Student: The target is a DUF1697 domain-containing protein from Tenacibaculum, possibly just one domain of it, and the binder is a 64-residue minibinder.

Target: MKTYIILLRGINVSGKNKLPMVALRKLLETLGFENISTYIQSGNIALSASMAKEEIATTIADGIRNSFAYEVPVFVYSVEEWKDLIQRSPFRDKEEKQQYFTFLSQNITMSEMEGFAKNDTFLIIEDVVYVNVIDGYGNSKLSTLFFENKLNVKATTRNFNTTIKLLELATNINE

Starting binder: QLSEEEKEEKLAARTAMKYYRKYLRKRGIKSVENATEEDSEAFDLEFYFDYPYPKDLIELGKKL

Here is the predicted structure of the unmutated complex.
């Protein structure tokens, strides 16, 4: 069995796509996953699985569709991939509240791409957009939807604390 | 019957919804039904940075 970090896009979004974390963990157990931990209600999961990485995403998406009738994009990372993407952040010296990670459904074929909107900045490396916002995420144009439209992909965003907490949860599974 | 965790999750969600409505009103958005996915995402990313655990939200709700 191998440890994975899993993100769900768009669950428990202010009264839409309601999915209680107790129910999510029970579903994941039924699907054959082990050592399941969740963090807050936005679909942040650490677990153990023996199936291939791409089968994990399909298995979870189908399980959610069959049990809740939701179409939920699923993002799957190994612990090593998660460590690497954190270490690559160009904003390590910025305030934690200013740092966001927008995870992409596929790698971007350009080498690296950067840009800004007013005082906010971003850098795209492979399947992650690193985002630094100055005056609150809600005031920035660098939203998940902005990158989905710009790059023609599915995406999901997490703040710095959630991203770090998921590494902690996944590392505790490995011991 | 609901477990203790399920009870805490429900109470925390009530507090989060109260704060989300306040967030929307400050931005000139009349109701949850008028909010976009981007509004909801931004609230969640900012709010749960400060209040990630159900017990933190339950305590915050007592101050309202």
């Amino acid at each position: 069995m191998k440890t994975y970090i899993i993100l769900l896009r768009g669950i428990n979004v202010s009264g839409k796509n309601k999915l209680p974390m107790v129910a999510l963990r029970k579903l994941l157990e039924t699907l054959g996953f082990e050592n399941i931990s969740t963090y807050i209600q936005s679909g942040n999961i650490a677990l153990s699985a023996s199936m291939a990485k791409e089968e994990i995403a399909t298995t979870i998406a189908d399980g959610i569709r069959n049990s809740f009738a939701y179409e939920v994009p699923v993002f799957v990372y190994s612990v090593e991939e998660w460590k690497d993407l954190i270490q690559r952040s160009p904003f390590r010296d910025k305030e934690e509240k200013q740092q966001y990670f927008t995870f992409l459904s596929q790698n971007i074929t350009m080498s690296e791409m950067e840009g800004f909107a007013k005082n906010d900045t971003f850098l795209i490396i492979e399947d992650v957009v690193y985002v630094n916002v100055i005056d609150g995420y809600g005031n920035s144009k660098l939203s998940t939807l902005f990158f989905e439209n710009k790059l023609n992909v599915k995406a999901t965003t997490r703040n710095f604390n959630t991203t770090i907490k998921l590494l902690e949860l996944a590392t505790n599974i490995n011991e | 019957q609901l477990s203790e965790e399920e009870k805490e999750e429900k109470l925390a969600a009530r507090t989060a919804m109260k704060y989300y409505r306040k967030y929307l009103r400050k931005r000139g958005i009349k109701s949850v039904e008028n909010a976009t996915e981007e509004d909801s995402e931004a609230f969640d990313l900012e709010f749960y940075f400060d209040y990630p655990y159900p017990k933190d939200l339950i305590e915050l709700g007592k101050k309202l």

Where is the site?

Tutor: It centres on target Tyr100, Tyr137 and the strand from Thr157 to Asn159, which meet Leu45 on the binder's second helix. The first helix reaches target Met21, Val22 and Arg25. All structures and binding effects here are computed predictions, not measurements. Each mutant of the binder is compared with the reference, the best design so far.

Student: Is p.Glu9Trp + p.Phe49Leu predicted to bind worse?

Tutor: Yes, worse. Trp9 rests against target Gln41, giving up glutamate's hydrogen bond to the target's Met21 backbone. The smaller Leu49 still meets target Lys97 and Asn161, but no longer Glu96 or Asn159. Either loss could matter.

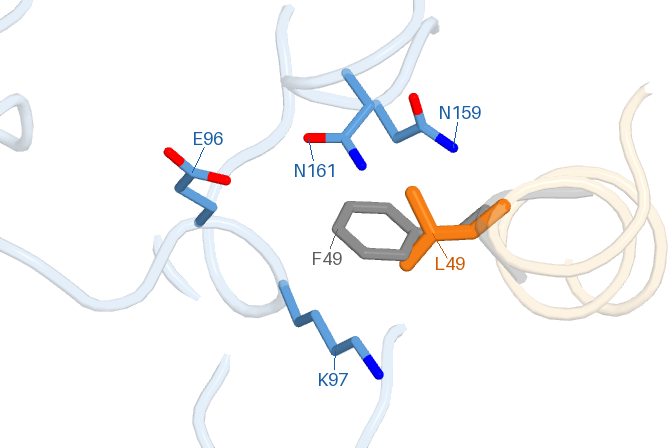
Close-up of p.Phe49Leu (old side chain gray, new orange) with target Glu96, Lys97, Asn159 and Asn161 (blue). In every panel, a dashed line is a polar contact in that particular model; the text goes by what most predictions agree on, which may be fewer bonds.

Student: Characterise the predicted effect of p.Tyr20Thr + p.Arg27His + p.Val32Leu.

Tutor: Strongly unfavourable. Arg27 hydrogen-bonds to target Asn139 and the Gly138 backbone, which the shorter histidine apparently cannot reach. Thr20 loses a faint contact with target Ser14, though Leu32 settles against that serine.

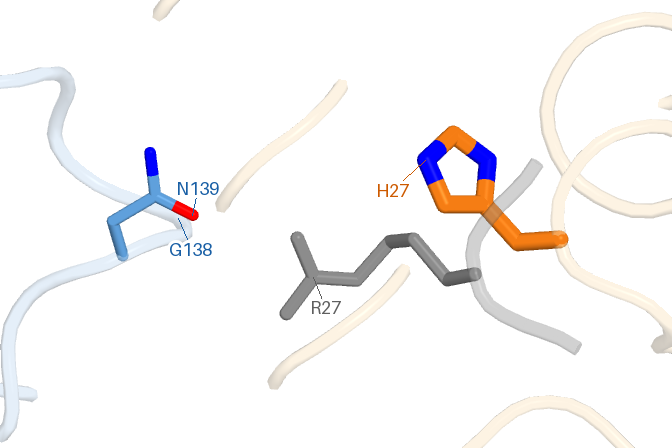
Close-up of p.Arg27His with target Gly138 and Asn139.

Student: With p.Met17Thr + p.Tyr20Ser + p.Glu38Phe, does the modelled binder hold on differently?

Tutor: Yes, far more weakly, and it cannot be placed reliably. Phenylalanine cannot reproduce Glu38's hydrogen bond to target Ser143. Met17 and Tyr20 have little or no target contact, but shrinking them might unsettle the binder itself.

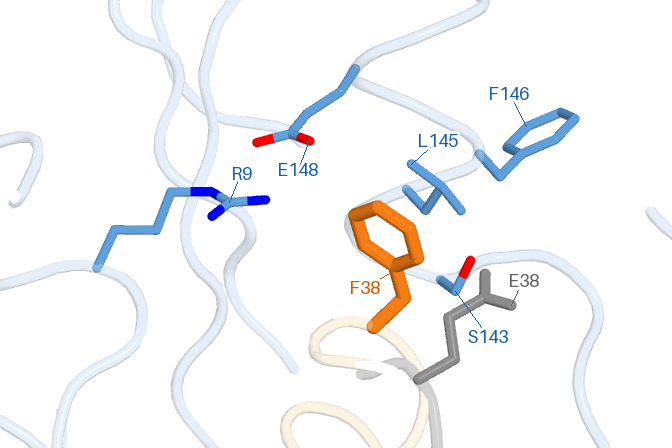
Close-up of p.Glu38Phe, overlaid on the reference pose, with target Arg9, Ser143, Leu145, Phe146 and Glu148.

Student: Does p.Glu9Asp + p.Arg27Lys + p.Glu37Asp improve predicted affinity?

Tutor: No, it drops. Asp9 and Lys27 lose their predecessors' hydrogen bonds, and Asp37 trades a salt bridge with target Arg9 for contact with Val13. Every charge is preserved, so reach and geometry seem to matter.

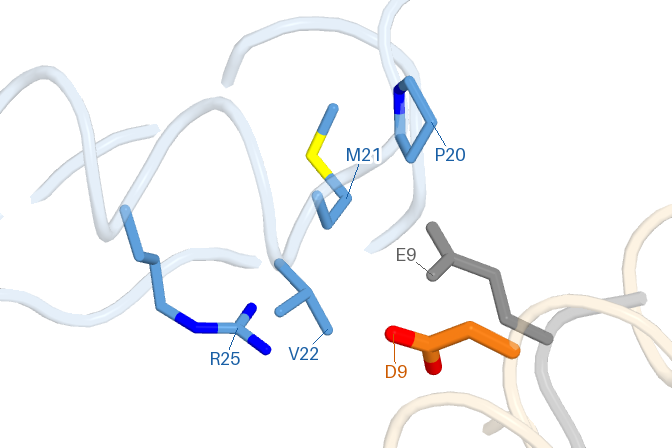
Close-up of p.Glu9Asp with target Pro20, Met21, Val22 and Arg25.

Student: Is p.Glu5Leu + p.Leu45Phe expected to bind worse?

Tutor: Yes. Leu5 gives up the salt bridge to target Arg25, although binder Glu9 takes it over. Phe45 keeps leucine's partners, but binder Arg27 and Glu46 lose hydrogen bonds to target Asn139 and Tyr137, respectively. The ring may nudge its surroundings.

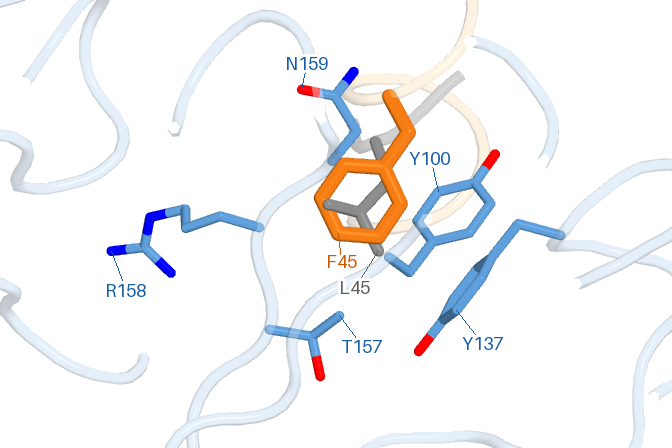
Close-up of p.Leu45Phe with target Tyr100, Tyr137, Thr157, Arg158 and Asn159.

Student: What is the computed effect of p.Glu5Thr + p.Glu6Trp + p.Tyr48His?

Tutor: Binding suffers. His48 preserves tyrosine's contacts with target Ile40 and Gln41, and Trp6 adds target Pro20 to Val22. Likelier costs are the salt bridge from position 5 to target Arg25 and binder Glu46's bond to the target's Tyr137 backbone, both lost.

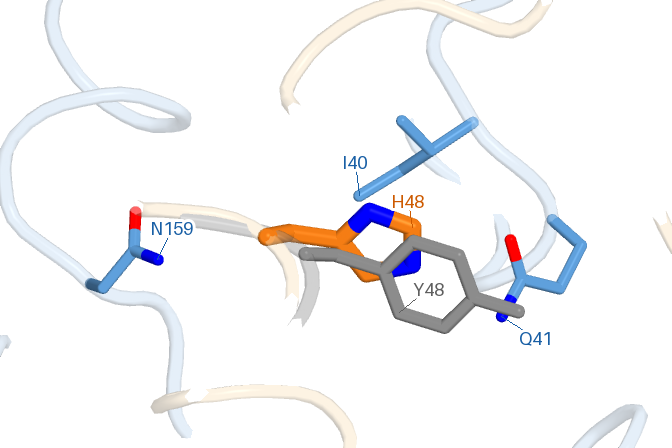
Close-up of p.Tyr48His with target Ile40, Gln41 and Asn159.

Student: Does p.Glu9Lys + p.Phe49Asp change the predicted hold?

Tutor: Yes, it weakens greatly. The binder shifts, and its first helix lets go of target Val22 and Arg25. Lys9 finds no stable partner, perhaps repelled by that arginine. Asp49 hydrogen-bonds to target Asn161 but abandons the ring's other contacts.

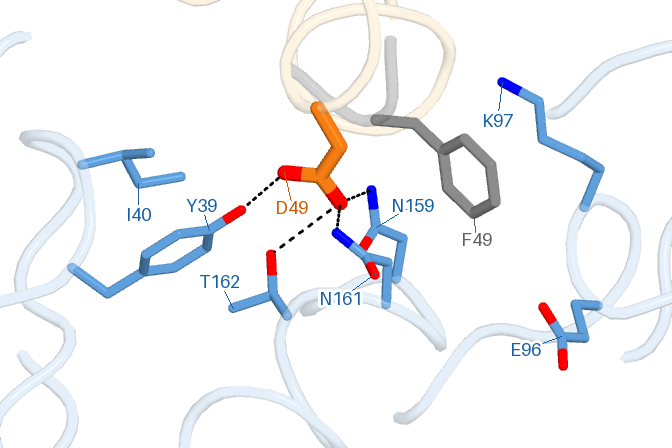
Close-up of p.Phe49Asp with target Tyr39, Ile40, Glu96, Lys97, Asn159, Asn161 and Thr162.

Student: Does modelled affinity rise with p.Glu37Trp + p.Tyr48Met + p.Asp50Glu?

Tutor: No, it falls. Trp37 lies against target Arg9, Gly10 and Thr144 but cannot form the salt bridge. Met48 keeps target Ile40 without the hydrogen bond to Gln41, and Glu50 loses aspartate's pairing with target Lys97. The added bulk seems not to repay the polar losses.

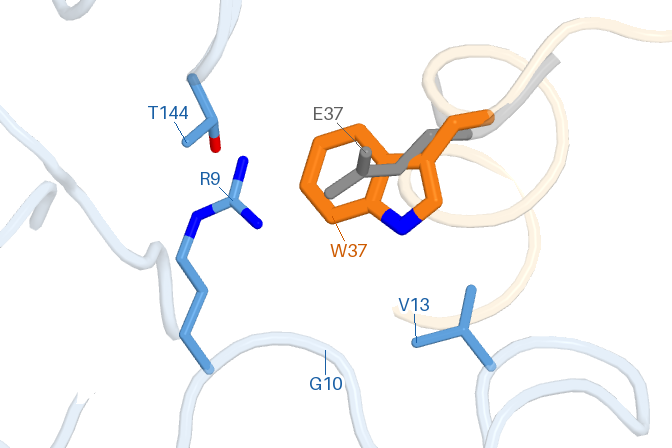
Close-up of p.Glu37Trp with target Arg9, Gly10, Val13 and Thr144.

Student: Is p.Tyr23Glu + p.Leu45Phe + p.Tyr53Ile predicted to bind worse?

Tutor: Yes, much worse, with no dependable placement. In the reference, Tyr23 grazes target Gly138 and Tyr53 leans on target Tyr39. Phe45 docks in the earlier mutant, so losing these tyrosines may contribute.

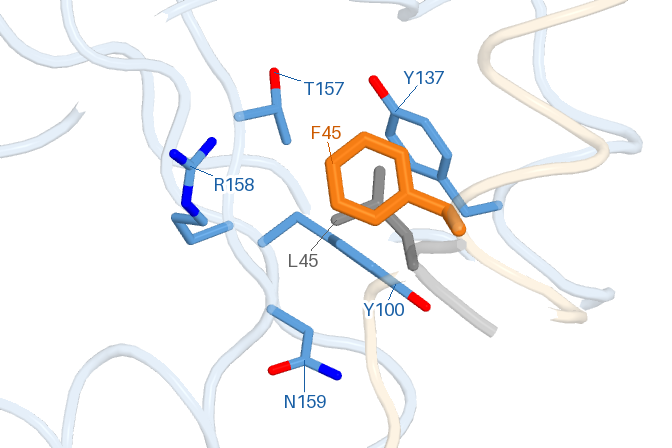
Close-up of p.Leu45Phe with target Tyr100, Tyr137, Thr157, Arg158 and Asn159.

Student: Characterise the modelled effect of p.Met17Phe + p.Leu45Met + p.Pro52Glu.

Tutor: Favourable, so this becomes the reference. Met45 keeps leucine's partners and its backbone hydrogen bond to target Asn159; a flexible, unbranched chain may fit more easily. Phe17 just brushes target Gly15, while Glu52 loses proline's contact with target Tyr39. Binder Glu9 switches to pairing with target Arg25, and binder Glu41 gains a bond to the target's Thr144 backbone. No substitution can be credited alone.

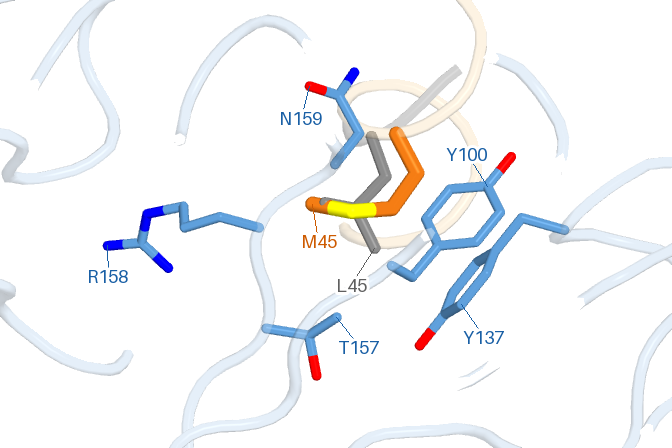
Close-up of p.Leu45Met with target Tyr100, Tyr137, Thr157, Arg158 and Asn159.

Student: If we swap in p.Glu9Gly + p.Phe49Tyr, does the predicted hold change?

Tutor: Yes, it is much weaker. Glycine loses target Met21 and the Arg25 salt bridge, and may destabilise the helix. Tyr49 hydrogen-bonds to the target's Glu96 backbone but no longer meets Tyr100 or Phe160.

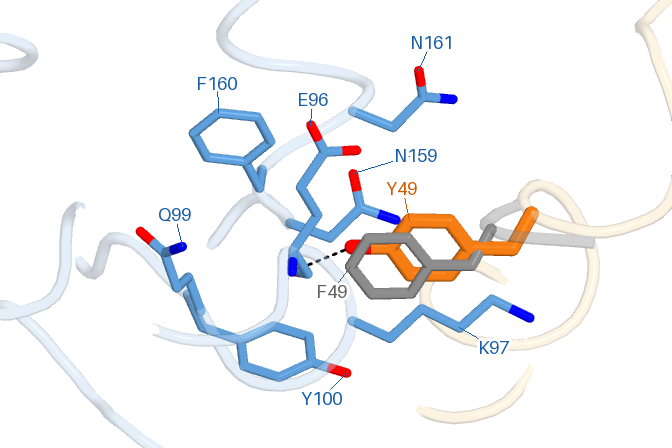
Close-up of p.Phe49Tyr with target Glu96, Lys97, Gln99, Tyr100, Asn159, Phe160 and Asn161.

Student: Does p.Ala42Val + p.Phe49Asn improve predicted affinity?

Tutor: Yes, and it becomes the reference. Val42 fits against target Tyr137 and Gly138, which alanine only skims. Asn49 replaces the ring's broad contact with hydrogen bonds to target Tyr100, Asn159 and the Lys97 backbone. An amide both donates and accepts, which plausibly suits this polar patch, though valine could account for the gain.

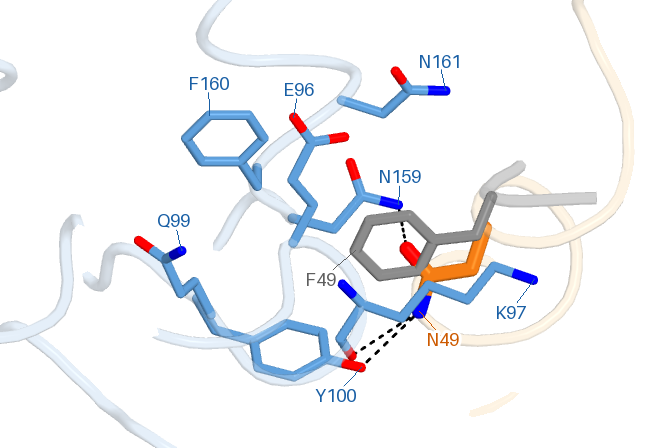
Close-up of p.Phe49Asn with target Glu96, Lys97, Gln99, Tyr100, Asn159, Phe160 and Asn161.

Student: Is p.Ala35Asn + p.Glu46Gln expected to bind worse?

Tutor: Yes, far worse, and its position is uncertain. Glu46 hydrogen-bonds to the backbone of target Tyr137 and Gly138, which a neutral amide may do less well. Asn35 might also crowd the binder's loop, where alanine lies close to target Ser14.

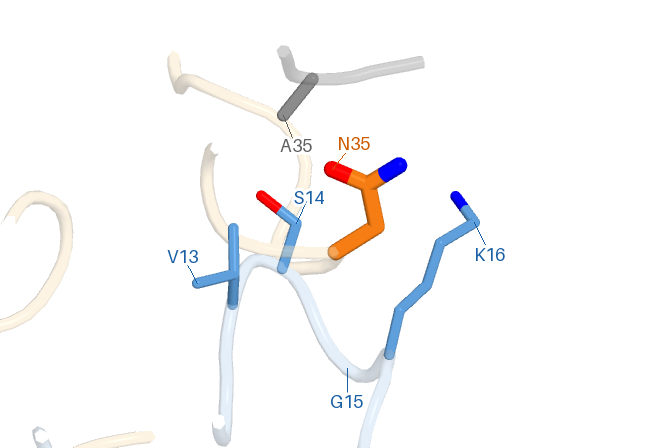
Close-up of p.Ala35Asn, overlaid on the reference pose, with target Val13, Ser14, Gly15 and Lys16.

Student: What is the predicted effect of p.Val32Asn + p.Ala35Tyr + p.Met45Tyr?

Tutor: Binding suffers badly, and no credible docking emerges. Tyrosine may be too bulky for methionine's pocket. Val32 and Ala35 both border target Ser14, so a disturbed binder loop could also explain it.

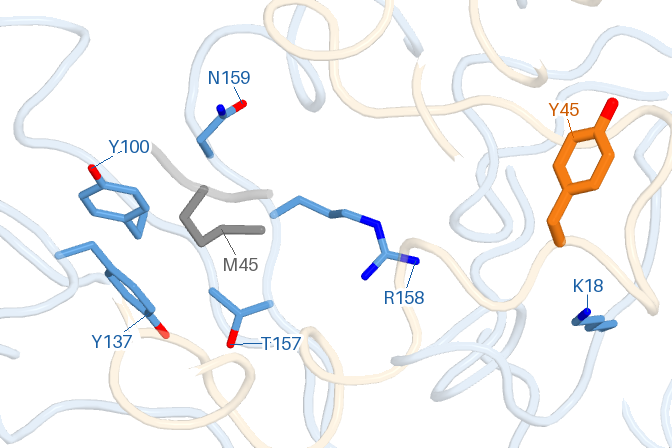
Close-up of p.Met45Tyr, overlaid on the reference pose, with target Lys18, Tyr100, Tyr137, Thr157, Arg158 and Asn159.

Student: With p.Glu6Ile + p.Glu38Gln + p.Met45Lys, does the modelled binder hold on differently?

Tutor: Yes, less well. Lys45 occupies the pocket and hydrogen-bonds to the target's Thr157 backbone, but brings positive charge near target Arg158, probably at a cost. Gln38 loses the hydrogen bond to target Ser143, and Ile6 loosens contact with target Val22.

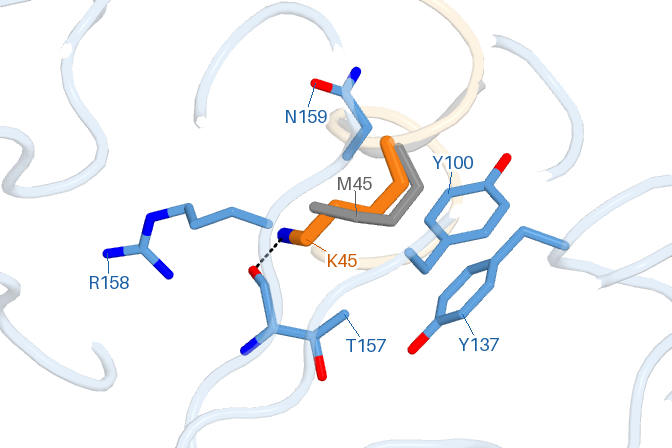
Close-up of p.Met45Lys with target Tyr100, Tyr137, Thr157, Arg158 and Asn159.

Student: Does p.Tyr20Phe + p.Val32Ile improve computed affinity?

Tutor: No, it is about steady, and the reference stays. Ile32 meets target Ser14 as valine does. Phe20 loses tyrosine's hydrogen bond to that serine, but binder Ser40 now bonds to it, perhaps compensating.

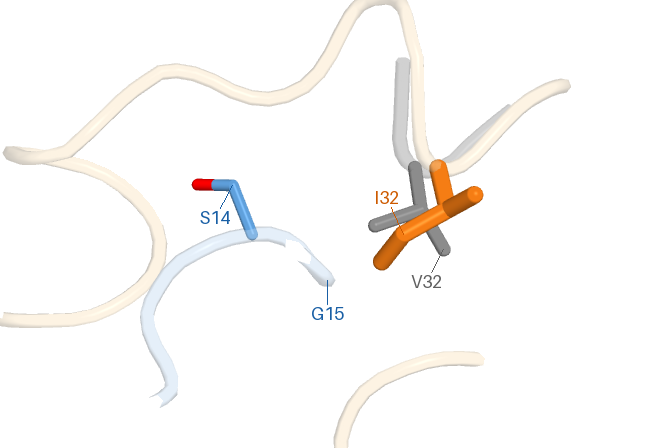
Close-up of p.Val32Ile with target Ser14 and Gly15.

Student: Which design is best overall?

Tutor: The one carrying p.Met17Phe + p.Ala42Val + p.Leu45Met + p.Phe49Asn + p.Pro52Glu. It is predicted to bind far better than the start, with a confidently modelled interface.

Final binder: QLSEEEKEEKLAARTAFKYYRKYLRKRGIKSVENATEEDSEVFDMEFYNDYEYPKDLIELGKKL

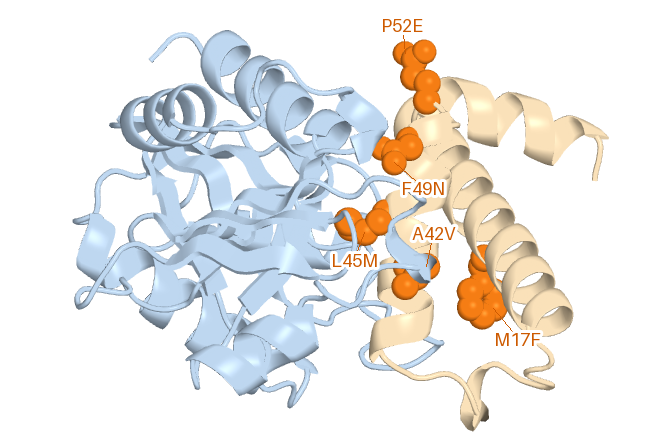
The final complex, with the target pale blue, the binder pale orange and side chains differing from the start as orange spheres.

Student: What does this target want from a binder?

Tutor: Substitutions always come in groups, so each preference is an inference. The predictions favour a flexible, uncharged methionine at binder position 45, among target Tyr100, Tyr137 and Thr157 to Asn159. Beside it, they favour valine at 42 against target Tyr137, and asparagine at 49 for hydrogen bonding.

Around that centre, they favour keeping the binder's acids: Glu9, Glu37 and Asp50 for target Arg25, Arg9 and Lys97, respectively, and Glu38, Glu41 and Glu46 for hydrogen bonds. Binder Tyr48 and Tyr53 cover the target around Ile40, while an aromatic at 20 and valine or isoleucine at 32 appear to suit target Ser14.

They disfavour rings or positive charge at 45, larger residues at 35, and replacing Glu9 or Arg27. Even substitutions that preserve charge appear risky when they alter a side chain's reach.